The starting design is a 71-residue helical minibinder against a carboxymuconolactone decarboxylase family protein from Rhodospirillales.

Target: MHGKLPETPELAAIRARETTIGVPLDYQRDMAEASPGSALRLQEIGRLVRENQSVPEPVAMMAALGATTAEDCGDCVQIYVNLALKAGVDKAMVKAALEHRYSDLPTDLKLGFCFGRTVSENDPMLLEKGQALEARFGRKALVDLALVVALARFYPTVKRALGHSRTCAEAKVKI

Starting binder: DEPTSDDRAQMEALLALLTDLAERRRNDQDPDAYQAFDDAAGEFNEKHGRFKNALAQRIRRVIFVGLADIQ

Predicted complex (target, then binder):
């Protein structure tokens, strides 16, 4: 009897995702071991929210990135940097957003990023940023995008609840 | 800028490939499909990302939704 087991397909999939996204996903191993159904729901929830978006995908990615920058979690921000690049957002625009150089962003990307950031920070300007986004894209788009902002905060919240926040706080973001 | 007939054919192939790979990741948890999807998305972004036609927007949505699977 042995203390070592072969890697399951679920664990192999997590390793493949780490390789693809470029960031460790150790908390997901804990989830898969203790509650495989919860691990599957992470992906299901993400797909459901993204399928139901009314704004251009780069705008949604920038809103997610903005929402994540409020987290004391370099790995979480790094994930959304990498996802935005994989979605085709220009590296210069991701860099401008992270450096708060908003005049260097196209208007629609600035709207998305600032909406996500101010909602996540509960900034006094959040109502004005939401109104600007609604004026540009409509009320339905605002409602749909609110779920993207919450989703971007969802993963770091789960990570903290499972005791993985220390590693995340120590990471530095690379572009 | 409008895609040529060659651009459209390449984009149709990428759409079919991305769709198949997304299903393999979702249904079979196929580890090889993660990098393959990323590679196909990269090819789209690099070669065809400038296009704004309906086909390009459909591919962009498949990529955007599929990125939830690596998060």
């Amino acid at each position: 009897m042995h203390g070592k087991l072969p890697e399951t397909p679920e664990l192999a999939a997590i390793r493949a995702r780490e390789t693809t996204i470029g960031v460790p996903l150790d908390y997901q191993r804990d989830m898969a071991e203790a509650s495989p159904g919860s691990a599957l729901r992470l992906q299901e929830i993400g797909r459901l929210v993204r399928e139901n978006q009314s704004v251009p995908e780069p705008v949604a990615m920038m809103a997610a990135l903005g929402a994540t920058t409020a987290e004391d979690c370099g790995d979480c921000v790094q994930i959304y940097v990498n996802l935005a690049l994989k979605a085709g957002v220009d590296k210069a625009m991701v860099k401008a957003a992270l450096e708060h150089r908003y005049s260097d962003l196209p208007t629609d990307l600035k709207l998305g990023f600032c909406f996500g950031r101010t909602v996540s920070e509960n900034d006094p300007m959040l109502l004005e940023k939401g109104q600007a986004l609604e004026a540009r894209f409509g009320r339905k788009a605002l409602v749909d995008l609110a779920l993207v902002v919450a989703l971007a905060r969802f993963y770091p919240t789960v990570k903290r609840a499972l005791g993985h926040s220390r590693t995340c706080a120590e990471a530095k973001v690379k572009i | 800028d409008e895609p040529t007939s060659d651009d459209r054919a390449q984009m149709e192939a990428l759409l079919a490939l991305l769709t198949d790979l997304a299903e393999r990741r979702r249904n079979d948890q196929d580890p090889d499909a993660y990098q393959a999807f990323d590679d196909a998305a990269g090819e789209f972004n690099e070669k065809h990302g400038r296009f704004k036609n309906a086909l390009a927007q459909r591919i962009r949505r498949v990529i955007f939704v599929g990125l939830a699977d690596i998060q």

Every structure and binding effect described here is a computed prediction, not a measurement.

The binder leans mainly on its third helix and tail. Its F64, V65 and A68 gather around target R50, while L67, I70 and the terminal Q71 all reach target L83. From the second helix, Y34 rests on target A13, A16 and R17, and D38 forms a salt bridge with target K86.

Each candidate carries changes to the template, the best design so far, which is initially the starting design. Changes always refer to binder residues.

Problem: Is the R61Y/D69L candidate predicted to retain less affinity than the template?

Solution: Yes, far less, with no reliable pose. In the template's third helix, R61 forms a salt bridge with target E57, and D69 forms one with target R47. Neutral replacements can make neither, but the two changes cannot be judged separately here.

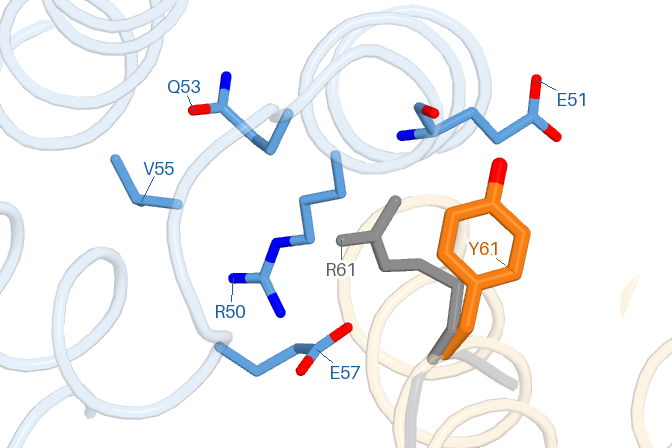
R61Y overlaid on the template's pose near target Q53 and E57, with the old side chain gray, the new one orange and target residues blue. Each close-up shows one of several predicted models, with close polar atoms joined by dashes; the text follows the consensus of the predictions, so the two can differ.

Problem: Does I63K/F64Y bind more tightly than the template in the prediction?

Solution: No, it is much weaker and finds no dependable placement. I63 only grazes target K86 and A87, whereas F64 nestles among target R50, Q53, E57, A60 and M61. A hydroxyl may suit that partly nonpolar pocket poorly, although the added lysine could also be responsible.

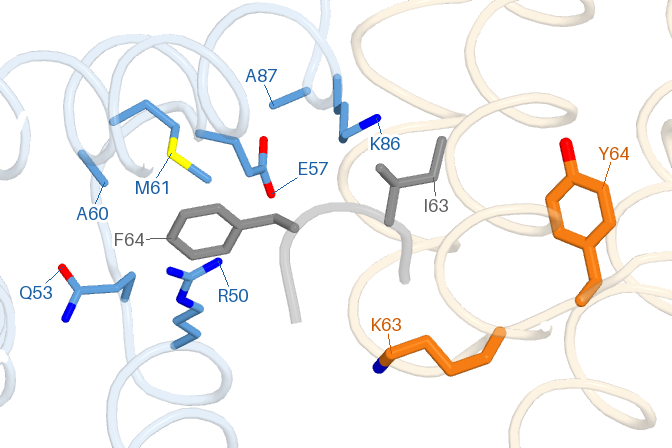
I63K/F64Y overlaid on the template's pose, with target R50, M61, K86 and A87.

Problem: Q29K/Q71T and the template are predicted to bind about equally. True or false?

Solution: False; predicted binding is far worse, and the pose is uncertain. Loop residue Q29 hardly meets the target, but Q71 hydrogen-bonds to target R50 and Y80 and lies against I79, L83 and Y155. Threonine may be too short for that job, though its effect is not isolated.

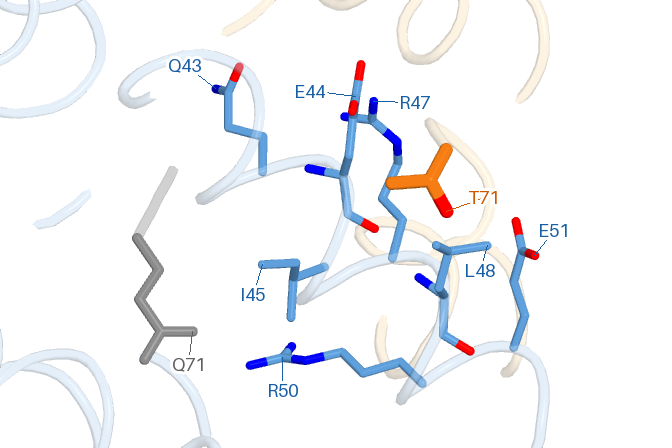
Q71T overlaid on the template's pose, with target Q43, R47 and R50.

Problem: Does D69Y compromise predicted binding?

Solution: No, it stays about level, and the template is kept. Tyrosine preserves the backbone hydrogen bonds to target R17 and Q43. It trades the R47 salt bridge for packing along target Q43, E44 and R47 and hydrogen bonds to the last two. Binder Q71 meanwhile loses its bonds to target Q28 and R50, so gains and losses may cancel.

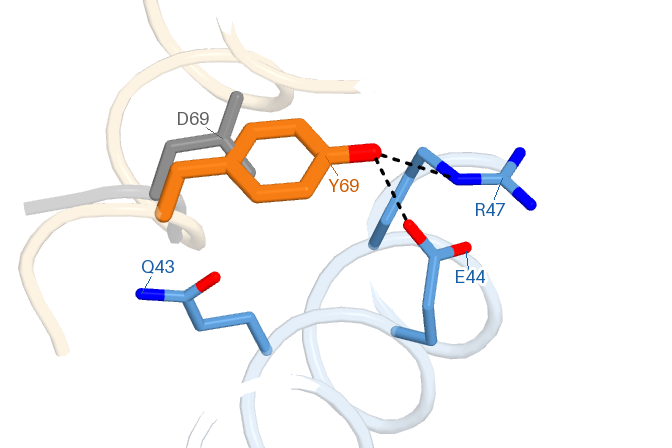
D69Y beside target Q43, E44 and R47.

Problem: Is R26M/V65T expected to hold less affinity than the template?

Solution: Yes, much less, and no convincing complex emerges. Methionine removes the like-charge pairing between R26, in the first helix, and target R47. V65 lies against target R47, R50 and E51, where threonine would swap a methyl for a hydroxyl. Either change might spoil the packing around R47.

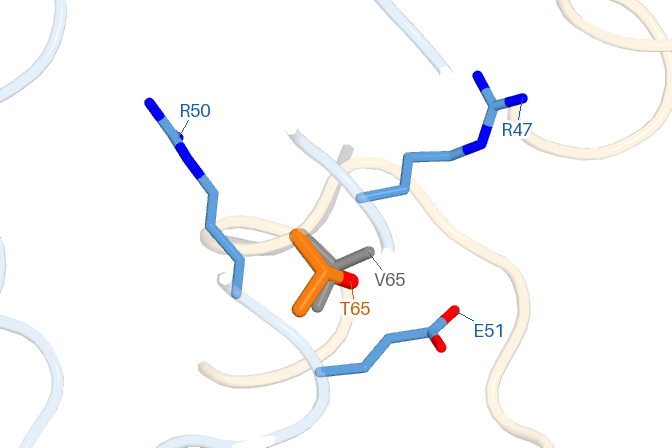
V65T overlaid on the template's pose, with target R47, R50 and E51.

Problem: Is Y34D/L67R modelled as a tighter binder than the template?

Solution: No, it is far weaker, without a trustworthy pose. Aspartate removes the ring that covers target A13, A16 and R17. Arginine puts a positive charge where L67 meets target L83, K86 and A87. Both replace packing surface with charge, and either could explain the loss.

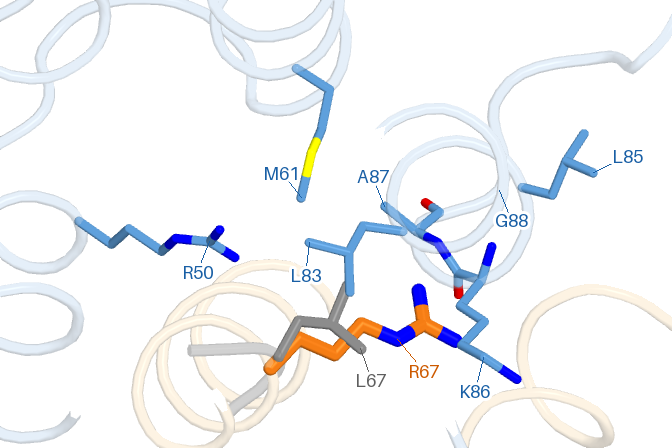
L67R overlaid on the template's pose, with target L83, K86 and A87.

Problem: P31H/N45F roughly matches the template in predicted binding. True or false?

Solution: False; it fares far worse and has no settled pose. Loop residue P31 touches target A12, and N45, in the second helix, hydrogen-bonds to the backbone of target K86. Phenylalanine cannot supply that bond, and losing proline may loosen the loop. Their shares are unknown.

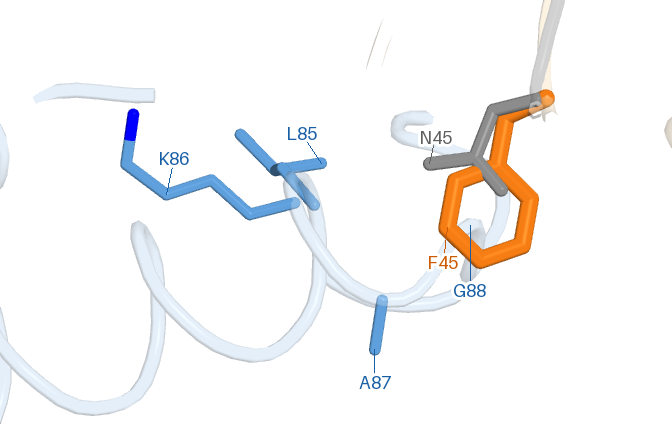
N45F overlaid on the template's pose, with target K86, A87 and G88.

Problem: Does R60Y/Q71V harm computed binding?

Solution: Yes, severely, leaving no credible placement. R60, in the third helix, only brushes target E57. Valine at 71 cannot make glutamine's side-chain hydrogen bonds near target R50 and Y80. This echoes Q71T, but again a second change clouds the cause.

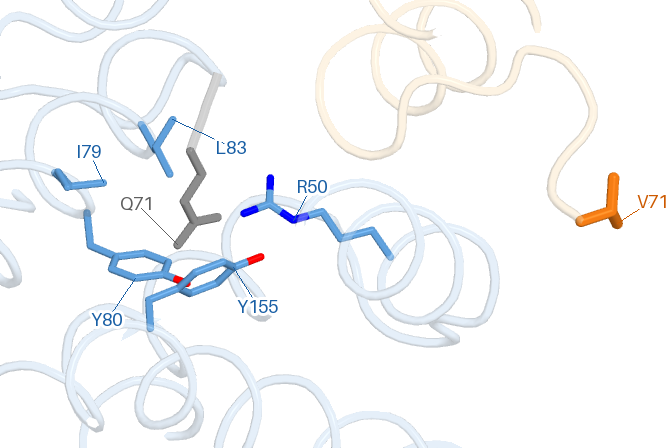
Q71V overlaid on the template's pose, with target R50, Y80, L83 and Y155.

Problem: Does R61K retain less predicted affinity than the template?

Solution: No, it retains about the same, and the template stands. Lysine keeps the hydrogen bond to the backbone of target Q53, adds one to that of E51, and rests against E51 and E57. The E57 salt bridge disappears, which suggests it is dispensable when other contacts take its place.

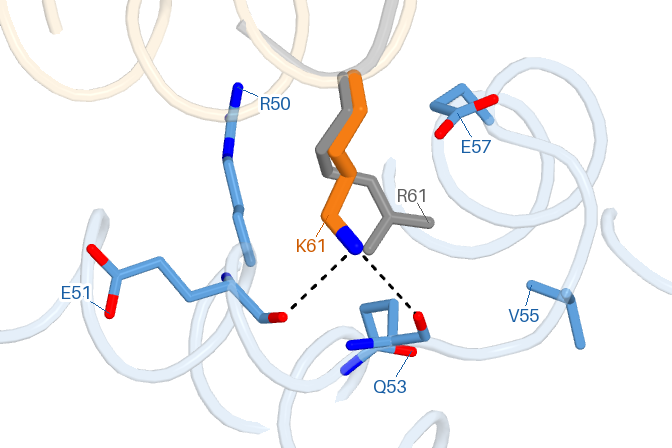
R61K beside target E51, Q53 and E57.

Problem: Is D38N/I70K predicted to grip the target more tightly than the template?

Solution: No, binding is predicted to be much weaker, with no clear pose. Asparagine gives up the salt bridge to target K86. Lysine brings charge to a site where I70 fits among target R17, T20, I21, L83 and K86. Either change could make this positively charged neighborhood less welcoming.

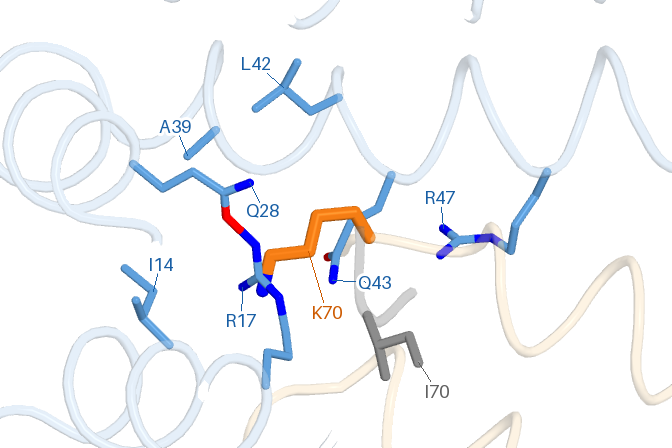
I70K overlaid on the template's pose, with target R17, Q43 and R47.

Problem: L67I and the template have about equal computed affinity. True or false?

Solution: False; the candidate is far worse and cannot be placed reliably. Isoleucine is as hydrophobic as leucine but branches nearer the backbone. The fit against target L83, K86 and A87 therefore seems to depend on shape, although isoleucine's lower helix preference may contribute.

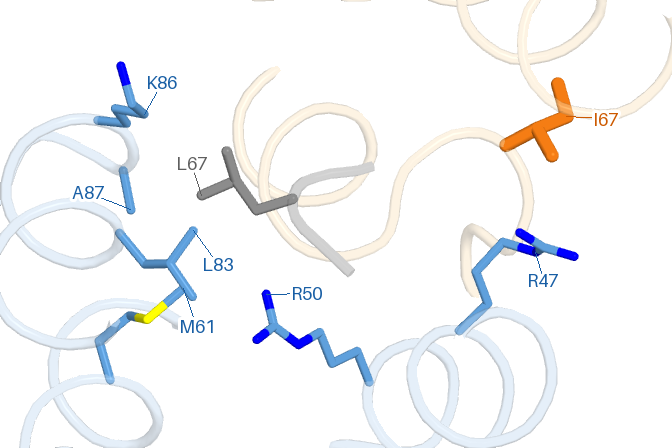
L67I overlaid on the template's pose, with target L83, K86 and A87.

Problem: Does F64T undermine binding in the prediction?

Solution: Yes, greatly, and the pose becomes doubtful. Small, polar threonine probably cannot fill the space that the ring occupies between target R50, E57, A60 and M61. With no accompanying change, the loss belongs to position 64.

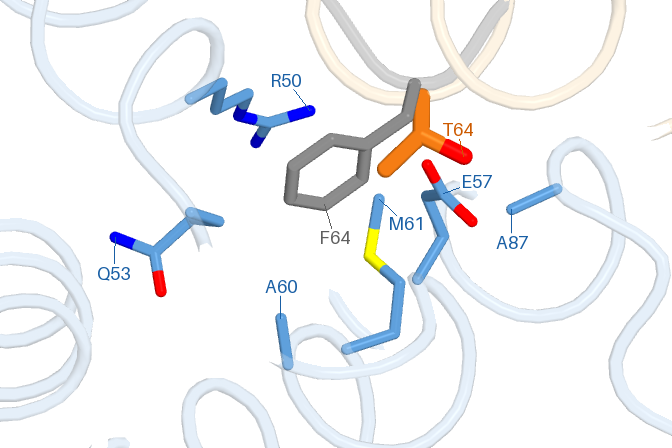
F64T overlaid on the template's pose, with target R50, E57, A60 and M61.

Problem: Is K52D/R61K expected to have less affinity than the template?

Solution: No, it is expected to have more, and it becomes the template. K61 lies against target E51 and bonds to its backbone, replacing arginine's links to Q53 and E57, while binder P31 leaves target A12. Loop position 52 has no lasting target contact before or after. Since R61K alone makes little difference, K52D or the combination seems responsible, but the contacts do not show how.

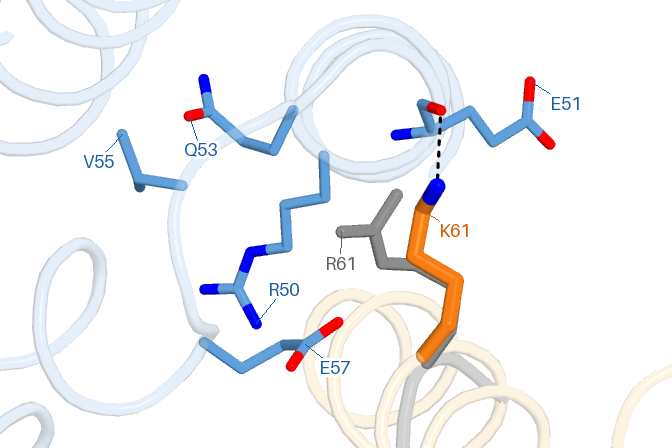
R61K with target R50, E51, Q53 and E57.

Problem: Does adding D38W give tighter predicted binding than the new template?

Solution: No, it is far weaker, and no firm pose remains. D38 sits against target T20 and pairs with K86. Tryptophan removes the negative charge and adds considerable bulk, so lost attraction, crowding or both may be at work.

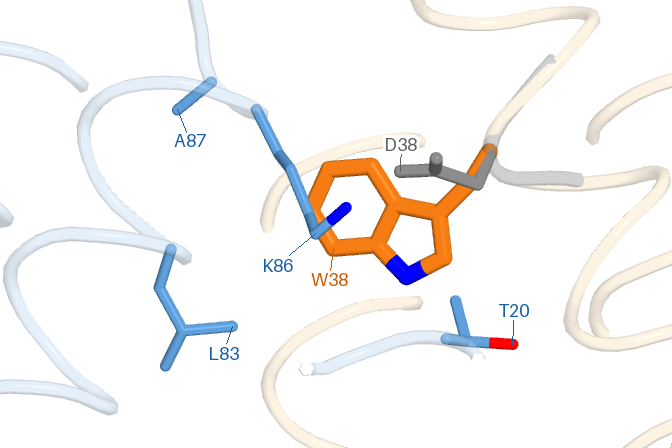
D38W overlaid on the template's pose, with target T20 and K86.

Problem: R25M and the template bind about equally in the model. True or false?

Solution: False; the candidate is predicted to bind better and takes over as the template. Neither residue at this first-helix position keeps steady contact with the target. Elsewhere, the backbones of I70 and Q71 gain hydrogen bonds to target R17, while I70 leaves target L83 and K86. The benefit appears indirect, and its cause is unclear.

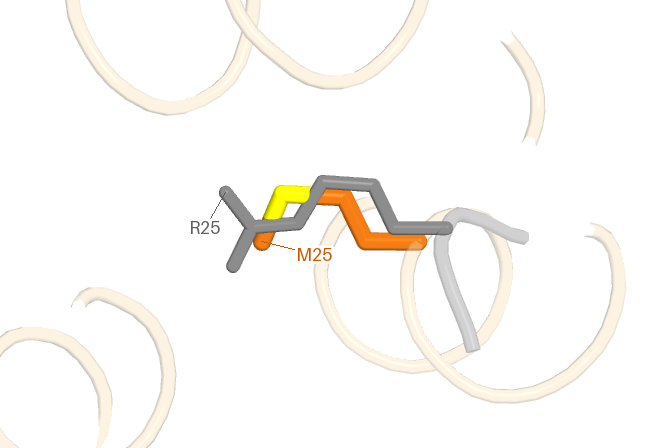
R25M, with no target residue near enough to be drawn.

Problem: Does R60E compromise predicted binding?

Solution: Yes, badly, with no reliable complex. So slight a contact as that between R60 and target E57 hardly explains this. Reversing the charge may repel E57 or disturb the binder's own helix. The earlier R60Y/Q71V candidate also lacks this positive charge.

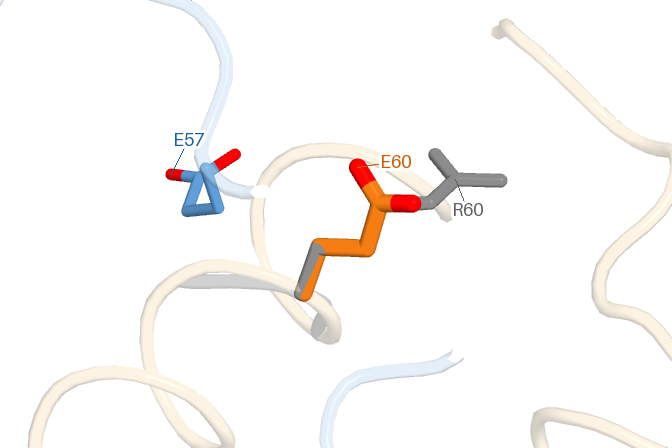
R60E overlaid on the template's pose, with target E57.

Problem: Is F64L computed to retain less affinity than the template?

Solution: Yes, far less, and its placement is uncertain. Leucine stays hydrophobic but lacks the broad, flat ring that meets target R50, A60 and M61. Together with the threonine and tyrosine candidates, this suggests a pocket selective for phenylalanine's size and unsubstituted ring.

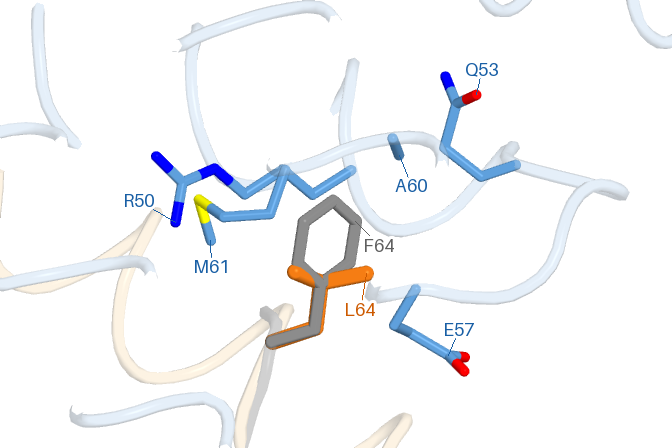
F64L overlaid on the template's pose, with target R50, A60 and M61.

Problem: Does A68W bind more tightly than the template in the prediction?

Solution: No, it is much weaker. Alanine sits close against target G46, R47 and R50, whereas tryptophan reaches R50, Y80, L151 and Y155. Binder V65 loses its packing on target R47 and R50, and K61 loses its bond to target E51. The large ring probably pushes the helix out of its seat.

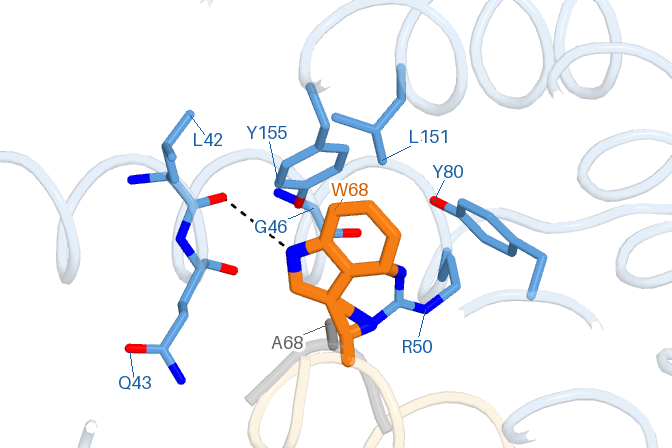
A68W among target G46, R50, Y80, L151 and Y155.

The best design overall is R25M/K52D/R61K, which has a confidently modelled interface and is predicted to bind better than the start.

Final binder: DEPTSDDRAQMEALLALLTDLAERMRNDQDPDAYQAFDDAAGEFNEKHGRFDNALAQRIRKVIFVGLADIQ

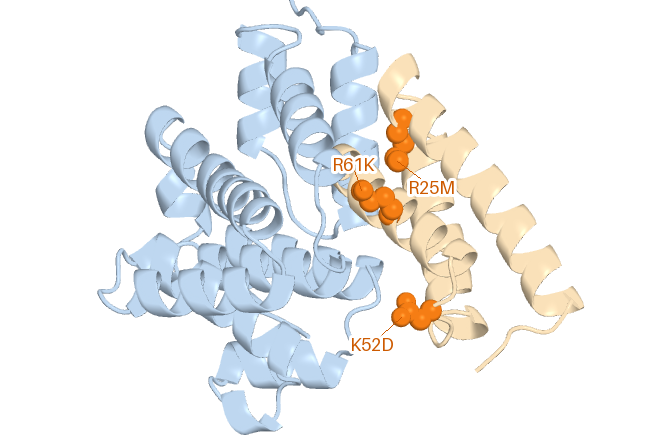
The final complex, with the target pale blue, the binder pale orange and the changed side chains as orange spheres.

The predictions favor a closely fitted third helix: phenylalanine at 64 against target R50, A60 and M61, leucine at 67 against target L83 and A87, and a small alanine at 68 over target G46. They also favor aspartate at 38 opposite target K86 and arginine at 60 near target E57. Binder Y34, N45, V65, I70 and Q71 supply further packing and hydrogen bonds and seem worth keeping, though they are changed only in pairs.

There is more freedom at 61, which accepts arginine or lysine, and at 69, which accepts aspartate or tyrosine. Both predicted gains involve removing a positive charge away from the interface, at 25 and 52, although charge is not established as the reason. The predictions argue against bulk at 38 or 68, negative charge at 60, and even conservative replacements at 64 and 67.